# Antibody mutations against a bacterial peptidase domain protein

The target is a bacterial Peptidase S24/S26A/S26B/S26C domain-containing protein.

Target sequence: MLGKSKTYVLRVKGDSMIEDSVQDGDFIIVEEKNTANNGEMVIAMLNENEVTLKRYYREKDKIRLQPANQNLKPIFVQEENVKIQGIVIGLLRKFK

Starting antibody Fv, with heavy (HC) and light (LC) chains each numbered sequentially: VH: EVQLVQSGAEVKKPGESLKISCKGSGYTFTKGSIGWVRQMPGKGLEWMGIISPAKDETRYSPSFQGQVTISADKSITTAYLQWSSLKASDTAMYYCARESMYGSLAYWGQGTLVTVSS VL: DIVMTQTPLSSPVTLGQPASISCRSSQSLDYYNGVNFLSWLQQRPGQPPRLLIYDADTRNSGVPDRFSGSGAGTDFTLKISRVEAEDVGVYYCMQYKDYPLTFGGGTKVEIK

Folding the sequences together gives this model.
């Protein structure tokens, strides 16, 4: 029996989610989806050309893309400018 | 490259109608709202209103509500600003501007000079 | 409506010297957790406005690093670290926290 949705693995670049224990060089397991619930860690495309890893929150009239890094500000974008590509469902870290 | 190209300068008399245009290119038209900004000669900037092509919604500044009509045609990626009856006080430069994904007016047209005199 | 007040009205500056422009809003522009919806625009003579800074302190793409924005809440500042001849023009702050969008009255920067 196969899973209900596609999953794939991506390598993390950067430290925007460091306070949620996701480090540069980690591998994340991503479930392919085009919607997200509040608080989910997502792969999102902004302006059709910029990919970011953040926690997703729907605000009244904007989407808040929240880093887990105290040195980074949240990103507020219009709903039509955000395309959810997937939800992070797992983490794999290699120690060598 | 995002571009906003406006229709040419207009010379009109009071009481005449006018419709000026702002054609967007280099982006998906429904992914950016188009606003209109007035600048009277020697004066600052005034936000007139905005249209969201994605939501088919228009919002006006209270100062311009009922004074102008803002519209868009998605099939030709064009926004419009329209007067049914021009006044001499409508003499100004009119800019269209597109919101960025962050909500700021990031892209501006070259302006359309409207002169209304008897 | 959120009222935006700019000072000074005019800022004559010696070439190569810094300039500082102030903008104050009648309401806080802090939308969420320190993100302030304030932009700075530049209008060179005879040209349309150009976005310099958004979210109070973020430089727009292609804007020289001599331009910097700071401030929060109701008080904001645009600084030009070393004014160049091409920086002559009128500078506006704009808030986009609430409709209607509103502008400051403008500050003219000129070389003396």
């Amino acid at each position: 029996m196969l899973g209900k949705s596609k999953t794939y693995v991506l390598r993390v670049k950067g430290d925007s989610m460091i306070e949620d224990s996701v480090q540069d060089g980690d591998f994340i397991i991503v479930e392919e989806k085009n919607t997200a619930n509040n608080g989910e860690m997502v792969i999102a495309m902004l302006n059709e050309n910029e990919v970011t890893l953040k926690r997703y929150y729907r605000e009244k009239d904007k989407i808040r893309l929240q880093p887990a890094n105290q040195n980074l500000k949240p990103i507020f974008v219009q709903e039509e400018n955000v395309k959810i590509q997937g939800i992070v469902i797992g983490l794999l870290r290699k120690f060598k | 490259e995002v571009q906003l190209v406006q229709s040419g300068a207009e010379v009109k008399k009071p009481g005449e109608s006018l419709k000026i245009s702002c054609k967007g290119s280099g982006y998906t038209f429904t992914k950016g709202s188009i606003g209109w900004v007035r600048q009277m000669p020697g004066k600052g900037l005034e936000w007139m209103g905005i249209i969201s092509p994605a939501k088919d919604e228009t919002r006006y500044s209270p100062s311009f509500q009922g004074q102008v009509t803002i519209s868009a045609d998605k099939s030709i990626t064009t926004a419009y600003l329209q007067w049914s009856s021009l006044k001499a006080s409508d003499t100004a430069m009119y800019y269209c501007a597109r919101e960025s994904m962050y909500g700021s007016l990031a892209y501006w047209g070259q302006g359309t000079l409207v002169t209304v005199s008897s | 409506d959120i009222v935006m007040t700019q000072t000074p009205l005019s800022s004559p500056v010696t070439l190569g010297q810094p300039a500082s422009i102030s903008c104050r809003s009648s309401q806080s522009l802090d939308y969420y957790n320190g993100v302030n919806f304030l932009s700075w625009l530049q209008q060179r003579p005879g040209q349309p406005p150009r976005l310099l800074i958004y979210d109070a302190d973020t430089r727009n793409s292609g804007v020289p690093d001599r331009f910097s924005g700071s401030g929060a809440g109701t008080d904001f500042t645009l600084k030009i670290s070393r004014v160049e001849a091409e920086d002559v023009g009128v500078y506006y702050c704009m808030q986009y926290k609430d409709y209607p969008l509103t502008f400051g009255g403008g500050t003219k920067v000129e070389i003396k």

All structures and binding outcomes here are computed predictions rather than measurements.

## 1. LC Tyr32His

What happens when LC Tyr32His puts a smaller ring in CDR-L1?

Result: Predicted binding is about the same, so the starting design remains the current lead. Histidine rests against target Arg64 and Phe76 just as tyrosine does, suggesting that either ring suits this spot.

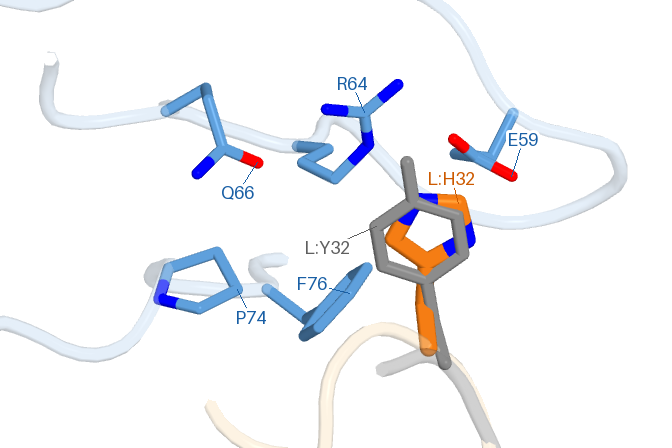
LC Tyr32His near target Arg64 and Phe76, with the old side chain gray, the new one orange and target residues blue. Here and below, any dashes link polar atoms that lie close in one sampled model; only those that persist from model to model count as bonds in the text.

## 2. HC Ser33Arg

How does HC Ser33Arg, a positive charge in CDR-H1, affect binding?

Result: The candidate is predicted to bind more tightly and becomes the current lead. Serine has no lasting contact, whereas arginine reaches Glu80 in a target loop and forms a salt bridge. Nearby, HC Ser52 gains a hydrogen bond to target Glu80, and HC Lys55 pairs with target Glu79. Matching this acidic loop with positive charge probably explains the gain.

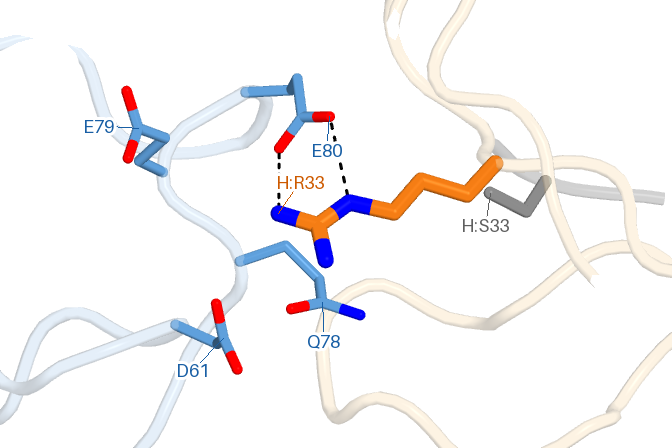
HC Ser33Arg with target Asp61, Gln78, Glu79 and Glu80.

## 3. LC Tyr31Ser and LC Tyr99His

What follows from LC Tyr31Ser in CDR-L1 together with LC Tyr99His in CDR-L3?

Result: The pair is predicted to bind more weakly and is dropped. Serine keeps the tyrosine's contact with target Phe76 but not Glu59, and histidine gives up faint contacts with target Asp61 and Gln78. HC Arg33 also loses its salt bridge to target Glu80, which may matter more. Neither mutation can be blamed alone.

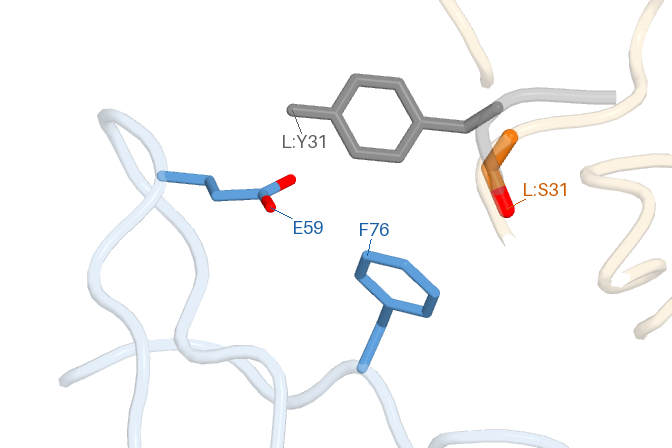
LC Tyr31Ser beside target Glu59 and Phe76.

## 4. HC Ala54Tyr and HC Ser100Asn

What do HC Ala54Tyr in CDR-H2 and HC Ser100Asn in CDR-H3 do together?

Result: Predicted to bind more tightly, this candidate carries both mutations forward. Alanine only grazes target Glu80, while tyrosine's broad ring lies against both Glu79 and Glu80. Asparagine, like serine, just brushes target Gln78, against which HC Arg33 now packs. The tyrosine seems the likelier contributor, though it is not tested separately.

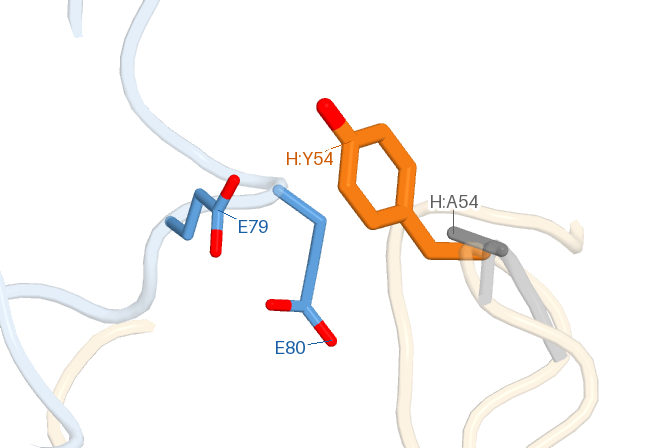
HC Ala54Tyr beside target Glu79 and Glu80.

## 5. HC Thr30Trp and LC Phe37Ala

How does the antibody fare with HC Thr30Trp in CDR-H1 and LC Phe37Ala in CDR-L1?

Result: It is predicted to bind more weakly, and the current lead stands. Tryptophan finds no stable partner where threonine skims target Glu80. Alanine is too short to replace the phenyl ring against target Lys62 and Phe76, and HC Met101 slips off target Leu46. Lost packing is a plausible cause.

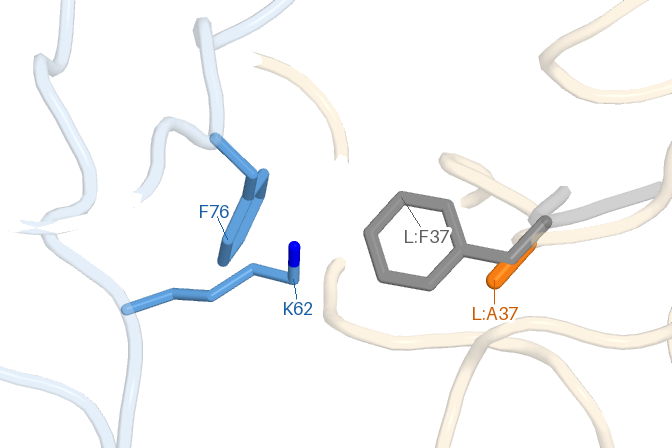
LC Phe37Ala with target Lys62 and Phe76.

## 6. HC Tyr102Ala

What is the effect of HC Tyr102Ala in CDR-H3?

Result: This candidate is predicted to bind more weakly and is set aside. Tyrosine sits against Val77 on a target strand, but alanine makes only glancing contact with target Lys62 and Phe76. A large side chain apparently helps cover the strand's nonpolar surface.

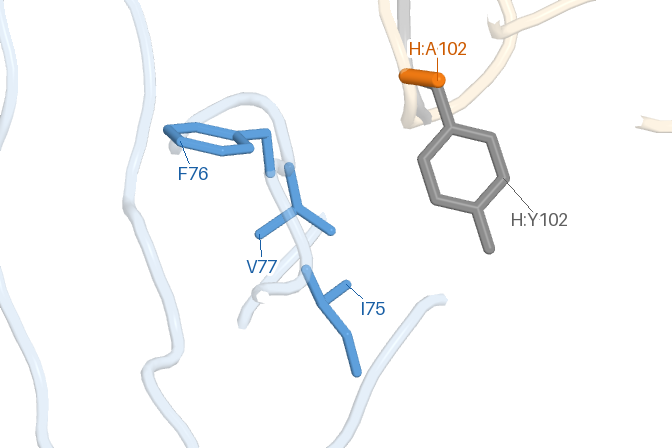
HC Tyr102Ala near target Ile75, Phe76 and Val77.

## 7. LC Phe37Leu

What does LC Phe37Leu, an aromatic-to-aliphatic swap, change?

Result: The antibody is predicted to bind more weakly, so phenylalanine stays. Leucine still meets target Lys62 but loses Phe76, and LC Asp98 ends up near the similarly charged target Asp61. Hydrophobicity alone seems insufficient here, with contact between the two aromatic rings the likely missing piece.

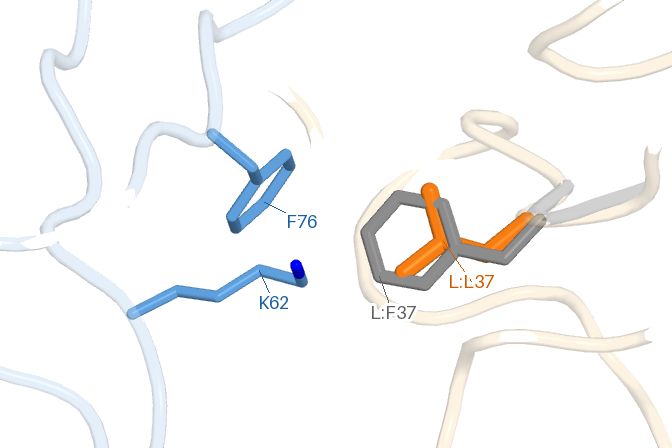
LC Phe37Leu with target Lys62 and Phe76.

## 8. HC Met101Asp and LC Phe37Val

What comes of pairing HC Met101Asp in CDR-H3 with LC Phe37Val?

Result: The combination is predicted to bind far more weakly and is discarded. Aspartate keeps methionine's backbone hydrogen bond with target Gln78 and adds hydrogen bonds to Asn47 and Asn81, but loses Leu46. Valine holds neither target Lys62 nor Phe76. Placing a charge in partly nonpolar surroundings may compound the lost packing, though each mutation's share is unknown.

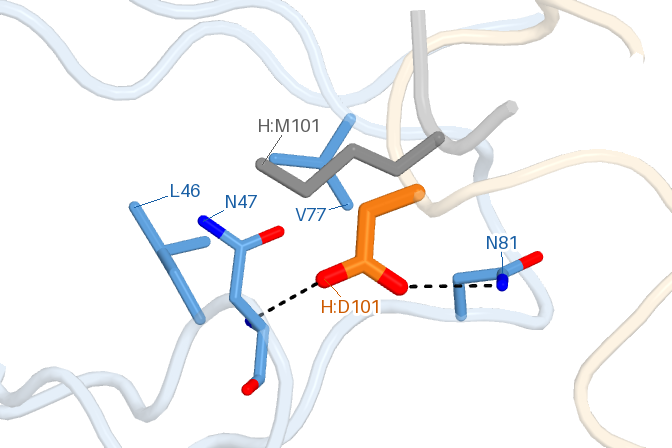
HC Met101Asp among target Leu46, Asn47, Val77 and Asn81.

## 9. HC Gly103Ser

Does HC Gly103Ser, which adds a hydroxyl to CDR-H3, alter binding?

Result: Predicted binding is essentially unchanged, and glycine is retained. Serine hydrogen-bonds to target Lys62 and Gln78, where glycine hardly reaches Gln78. However, HC Ser52 loses its hydrogen bond to target Glu80, and HC Arg59 its salt bridge to target Asp61. The gains and losses may cancel.

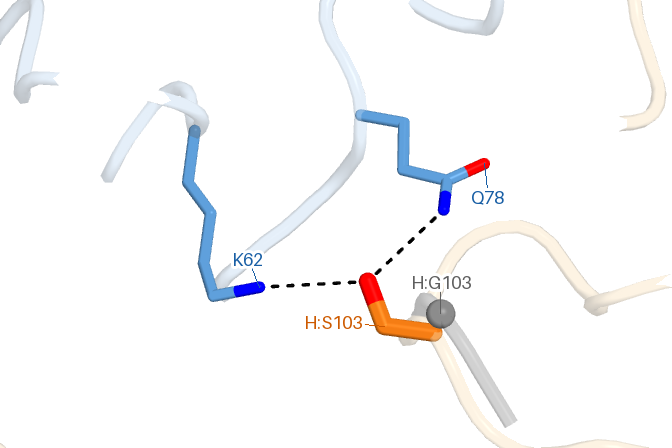
HC Gly103Ser with target Lys62 and Gln78.

## 10. HC Thr30Arg, HC Asn100His, LC Gly34Trp and LC Phe37Trp

How do HC Thr30Arg and HC Asn100His combine with LC Gly34Trp and LC Phe37Trp in CDR-L1?

Result: With all four, the antibody is predicted to bind more weakly, and none is kept. Both HC positions remain marginal contacts. Unlike glycine, LC Trp34 covers target Arg64, Pro74 and Phe76, but LC Tyr32 loses the first two. LC Trp37 retains target Lys62 and misses Phe76. The added bulk appears largely to displace existing contacts.

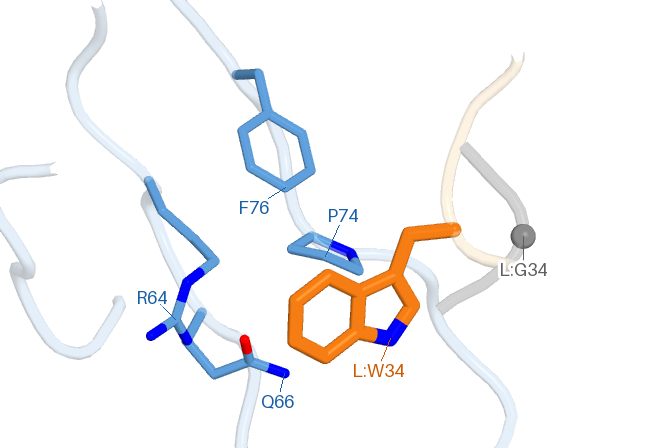
LC Gly34Trp near target Arg64, Gln66, Pro74 and Phe76.

## 11. HC Thr30Asn

What does the polar exchange HC Thr30Asn do in CDR-H1?

Result: The candidate is predicted to bind about as tightly as the current lead, which stays. Both side chains only skim target Glu80, consistent with a position on the rim of the interface.

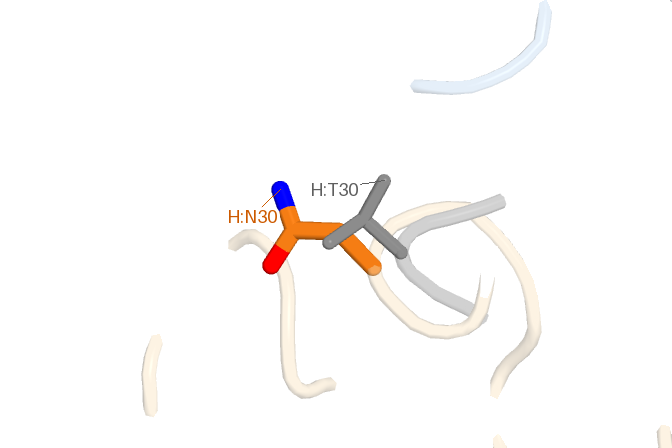
HC Thr30Asn, with no target residue close enough to be drawn.

## 12. HC Arg33Trp and HC Tyr102Met

What happens with HC Arg33Trp in CDR-H1 and HC Tyr102Met in CDR-H3?

Result: This pair is predicted to bind far more weakly and is dropped. The antibody cannot be placed reliably on the target, so its new contacts are unknown. Tryptophan cannot reproduce arginine's salt bridge to target Glu80, and methionine replaces the ring that lies on target Val77. Either change could contribute.

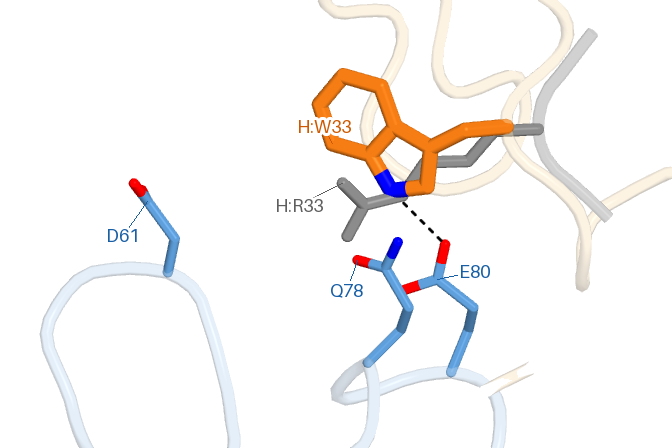
HC Arg33Trp with target Asp61, Gln78 and Glu80.

## 13. HC Lys31Val, HC Ser52Asp, LC Phe37Pro and LC Tyr99Phe

How does binding respond to HC Lys31Val in CDR-H1, HC Ser52Asp in CDR-H2, LC Phe37Pro and LC Tyr99Phe?

Result: Predicted to bind far more weakly, the candidate is rejected. No trustworthy bound arrangement emerges, so any explanation rests on the old contacts. Valine removes the charge that pairs with target Glu48, aspartate may repel serine's partner, target Glu80, and proline removes the ring beside target Phe76. LC Tyr99 has little contact to lose.

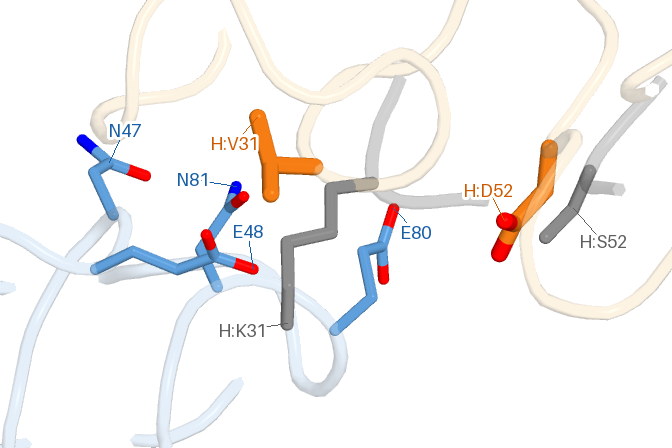
HC Lys31Val and HC Ser52Asp with target Asn47, Glu48, Glu80 and Asn81.

## 14. HC Met101Thr

What does HC Met101Thr do on its own?

Result: The antibody is predicted to bind far more weakly, so methionine remains. Threonine preserves the backbone bond with target Gln78, touches Val77 and Asn81, and hydrogen-bonds to Asn47. Like aspartate, however, it misses target Leu46. Methionine's long, flexible, nonpolar side chain probably fills this site in a way that a short polar one cannot.

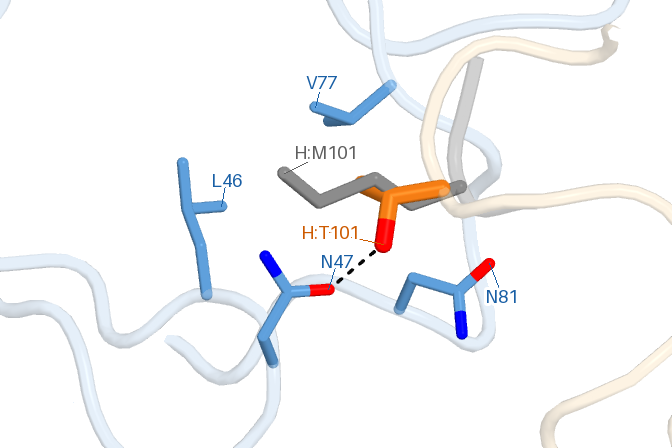
HC Met101Thr among target Leu46, Asn47, Val77 and Asn81.

## 15. HC Ser52Arg, HC Glu99Thr, LC Tyr31Glu and LC Tyr32Ser

What follows from HC Ser52Arg in CDR-H2, HC Glu99Thr in CDR-H3, and LC Tyr31Glu and LC Tyr32Ser in CDR-L1?

Result: This candidate is predicted to bind more tightly, and all four mutations enter the current lead. HC Arg52 replaces serine's hydrogen bond to target Glu80 with salt bridges to Glu79 and Glu80. HC Thr99 maintains the hydrogen bond to target Gln78 while removing a negative charge, and HC Arg33 pairs with target Asp61 as HC Arg59 lets go of it.

LC Glu31 still touches target Phe76 but sits near the like-charged Glu59, and LC Ser32 gives up tyrosine's packing on target Arg64, Pro74 and Phe76. Better charge matching by the HC plausibly drives the gain, though no single mutation can be credited.

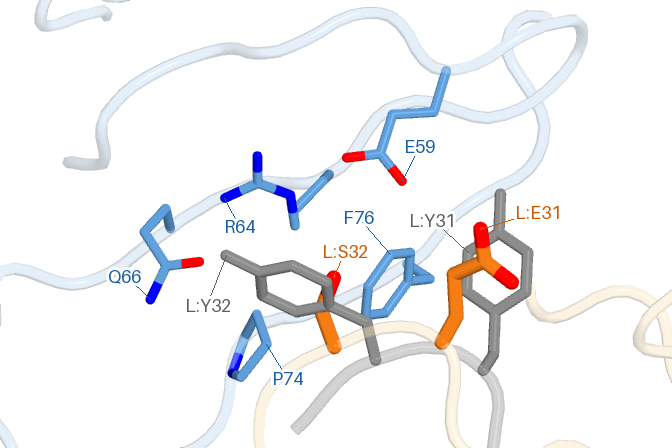
LC Tyr32Ser and LC Tyr31Glu near target Glu59, Arg64, Pro74 and Phe76.

## 16. HC Lys31Leu, HC Met101Val, HC Gly103His and LC Ser32Tyr

How does the antibody fare with HC Lys31Leu, HC Met101Val, HC Gly103His and LC Ser32Tyr?

Result: It is predicted to bind far more weakly, leaving the current lead in place. Valine loses methionine's contacts with target Leu46 and Val77, leucine trades lysine's hydrogen bond to the target Glu80 backbone for packing, and HC Arg33 separates from target Asp61. Histidine gains contacts around target Gln78, as does tyrosine around target Arg64, but these evidently do not compensate. Given candidate 14, losing methionine is the main suspect.

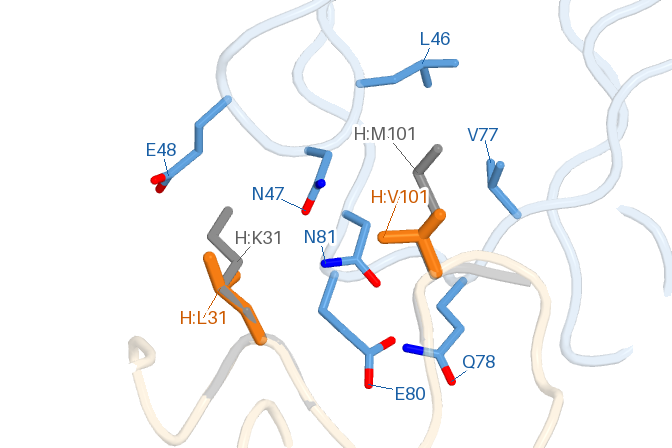
HC Met101Val and HC Lys31Leu near target Leu46, Glu48, Val77, Glu80 and Asn81.

## 17. LC Ser32Tyr

What does LC Ser32Tyr do alone?

Result: Predicted binding stays level, and serine is kept. Where serine has no regular partner, tyrosine lies against target Arg64, Pro74 and Phe76 and hydrogen-bonds to Arg64. The contacts do not explain why this brings no gain. The outcome does suggest that the other mutations account for the shifts in candidates 15 and 16.

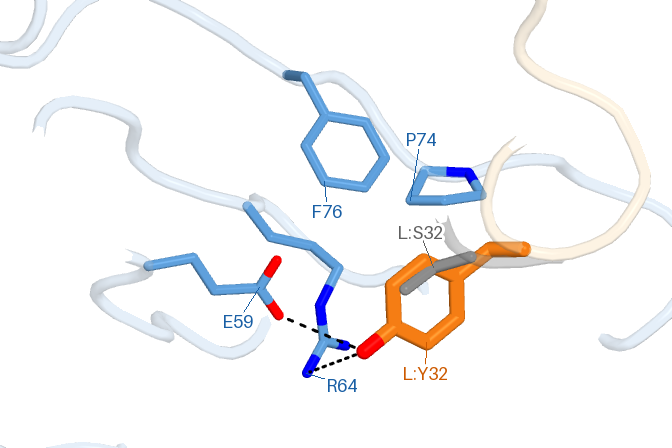
LC Ser32Tyr with target Glu59, Arg64, Pro74 and Phe76.

## Which design comes out best?

Candidate 15 is the best overall and is predicted to bind far more tightly than the start, with moderate confidence in its modelled interface. Its HC carries Ser33Arg, Ser52Arg, Ala54Tyr, Glu99Thr and Ser100Asn, and its LC carries Tyr31Glu and Tyr32Ser.

Final sequence: VH: EVQLVQSGAEVKKPGESLKISCKGSGYTFTKGRIGWVRQMPGKGLEWMGIIRPYKDETRYSPSFQGQVTISADKSITTAYLQWSSLKASDTAMYYCARTNMYGSLAYWGQGTLVTVSS VL: DIVMTQTPLSSPVTLGQPASISCRSSQSLDESNGVNFLSWLQQRPGQPPRLLIYDADTRNSGVPDRFSGSGAGTDFTLKISRVEAEDVGVYYCMQYKDYPLTFGGGTKVEIK

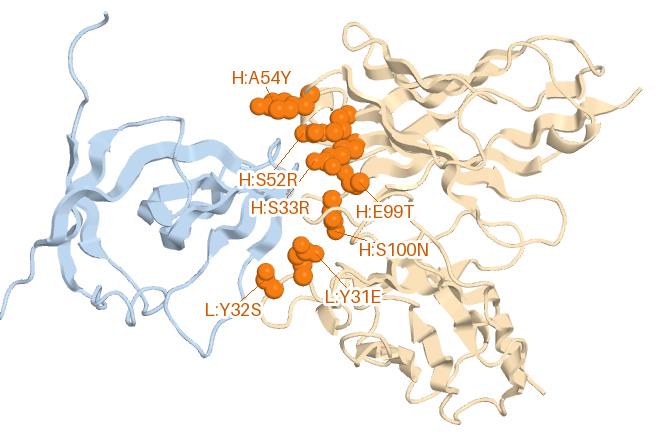
The whole final complex, with the target pale blue, the antibody pale orange and side chains that differ from the start as orange spheres.

## What does this target want from a binder?

The predictions favor positive charge facing target Glu79, Glu80 and Asp61. HC Arg33 has the clearest support, while HC Arg52 and the ring of HC Tyr54 meet the same acidic patch as parts of favorable combinations.

They also favor well-fitted nonpolar side chains along the target strand from Phe76 to Gln78. HC Met101 pairs with the strand's backbone while reaching target Leu46 and Val77, HC Tyr102 covers target Val77, and LC Phe37 meets target Phe76 ring against ring. There is more freedom at LC position 32, and in modest polar changes at HC positions 30 and 103.

The predictions argue against shortening HC Met101, stripping the ring from HC Tyr102 or replacing LC Phe37, and, less directly, against removing positive charge or adding negative charge near target Glu80. Extra hydrogen bonds or bulk elsewhere are not expected to make up for those losses.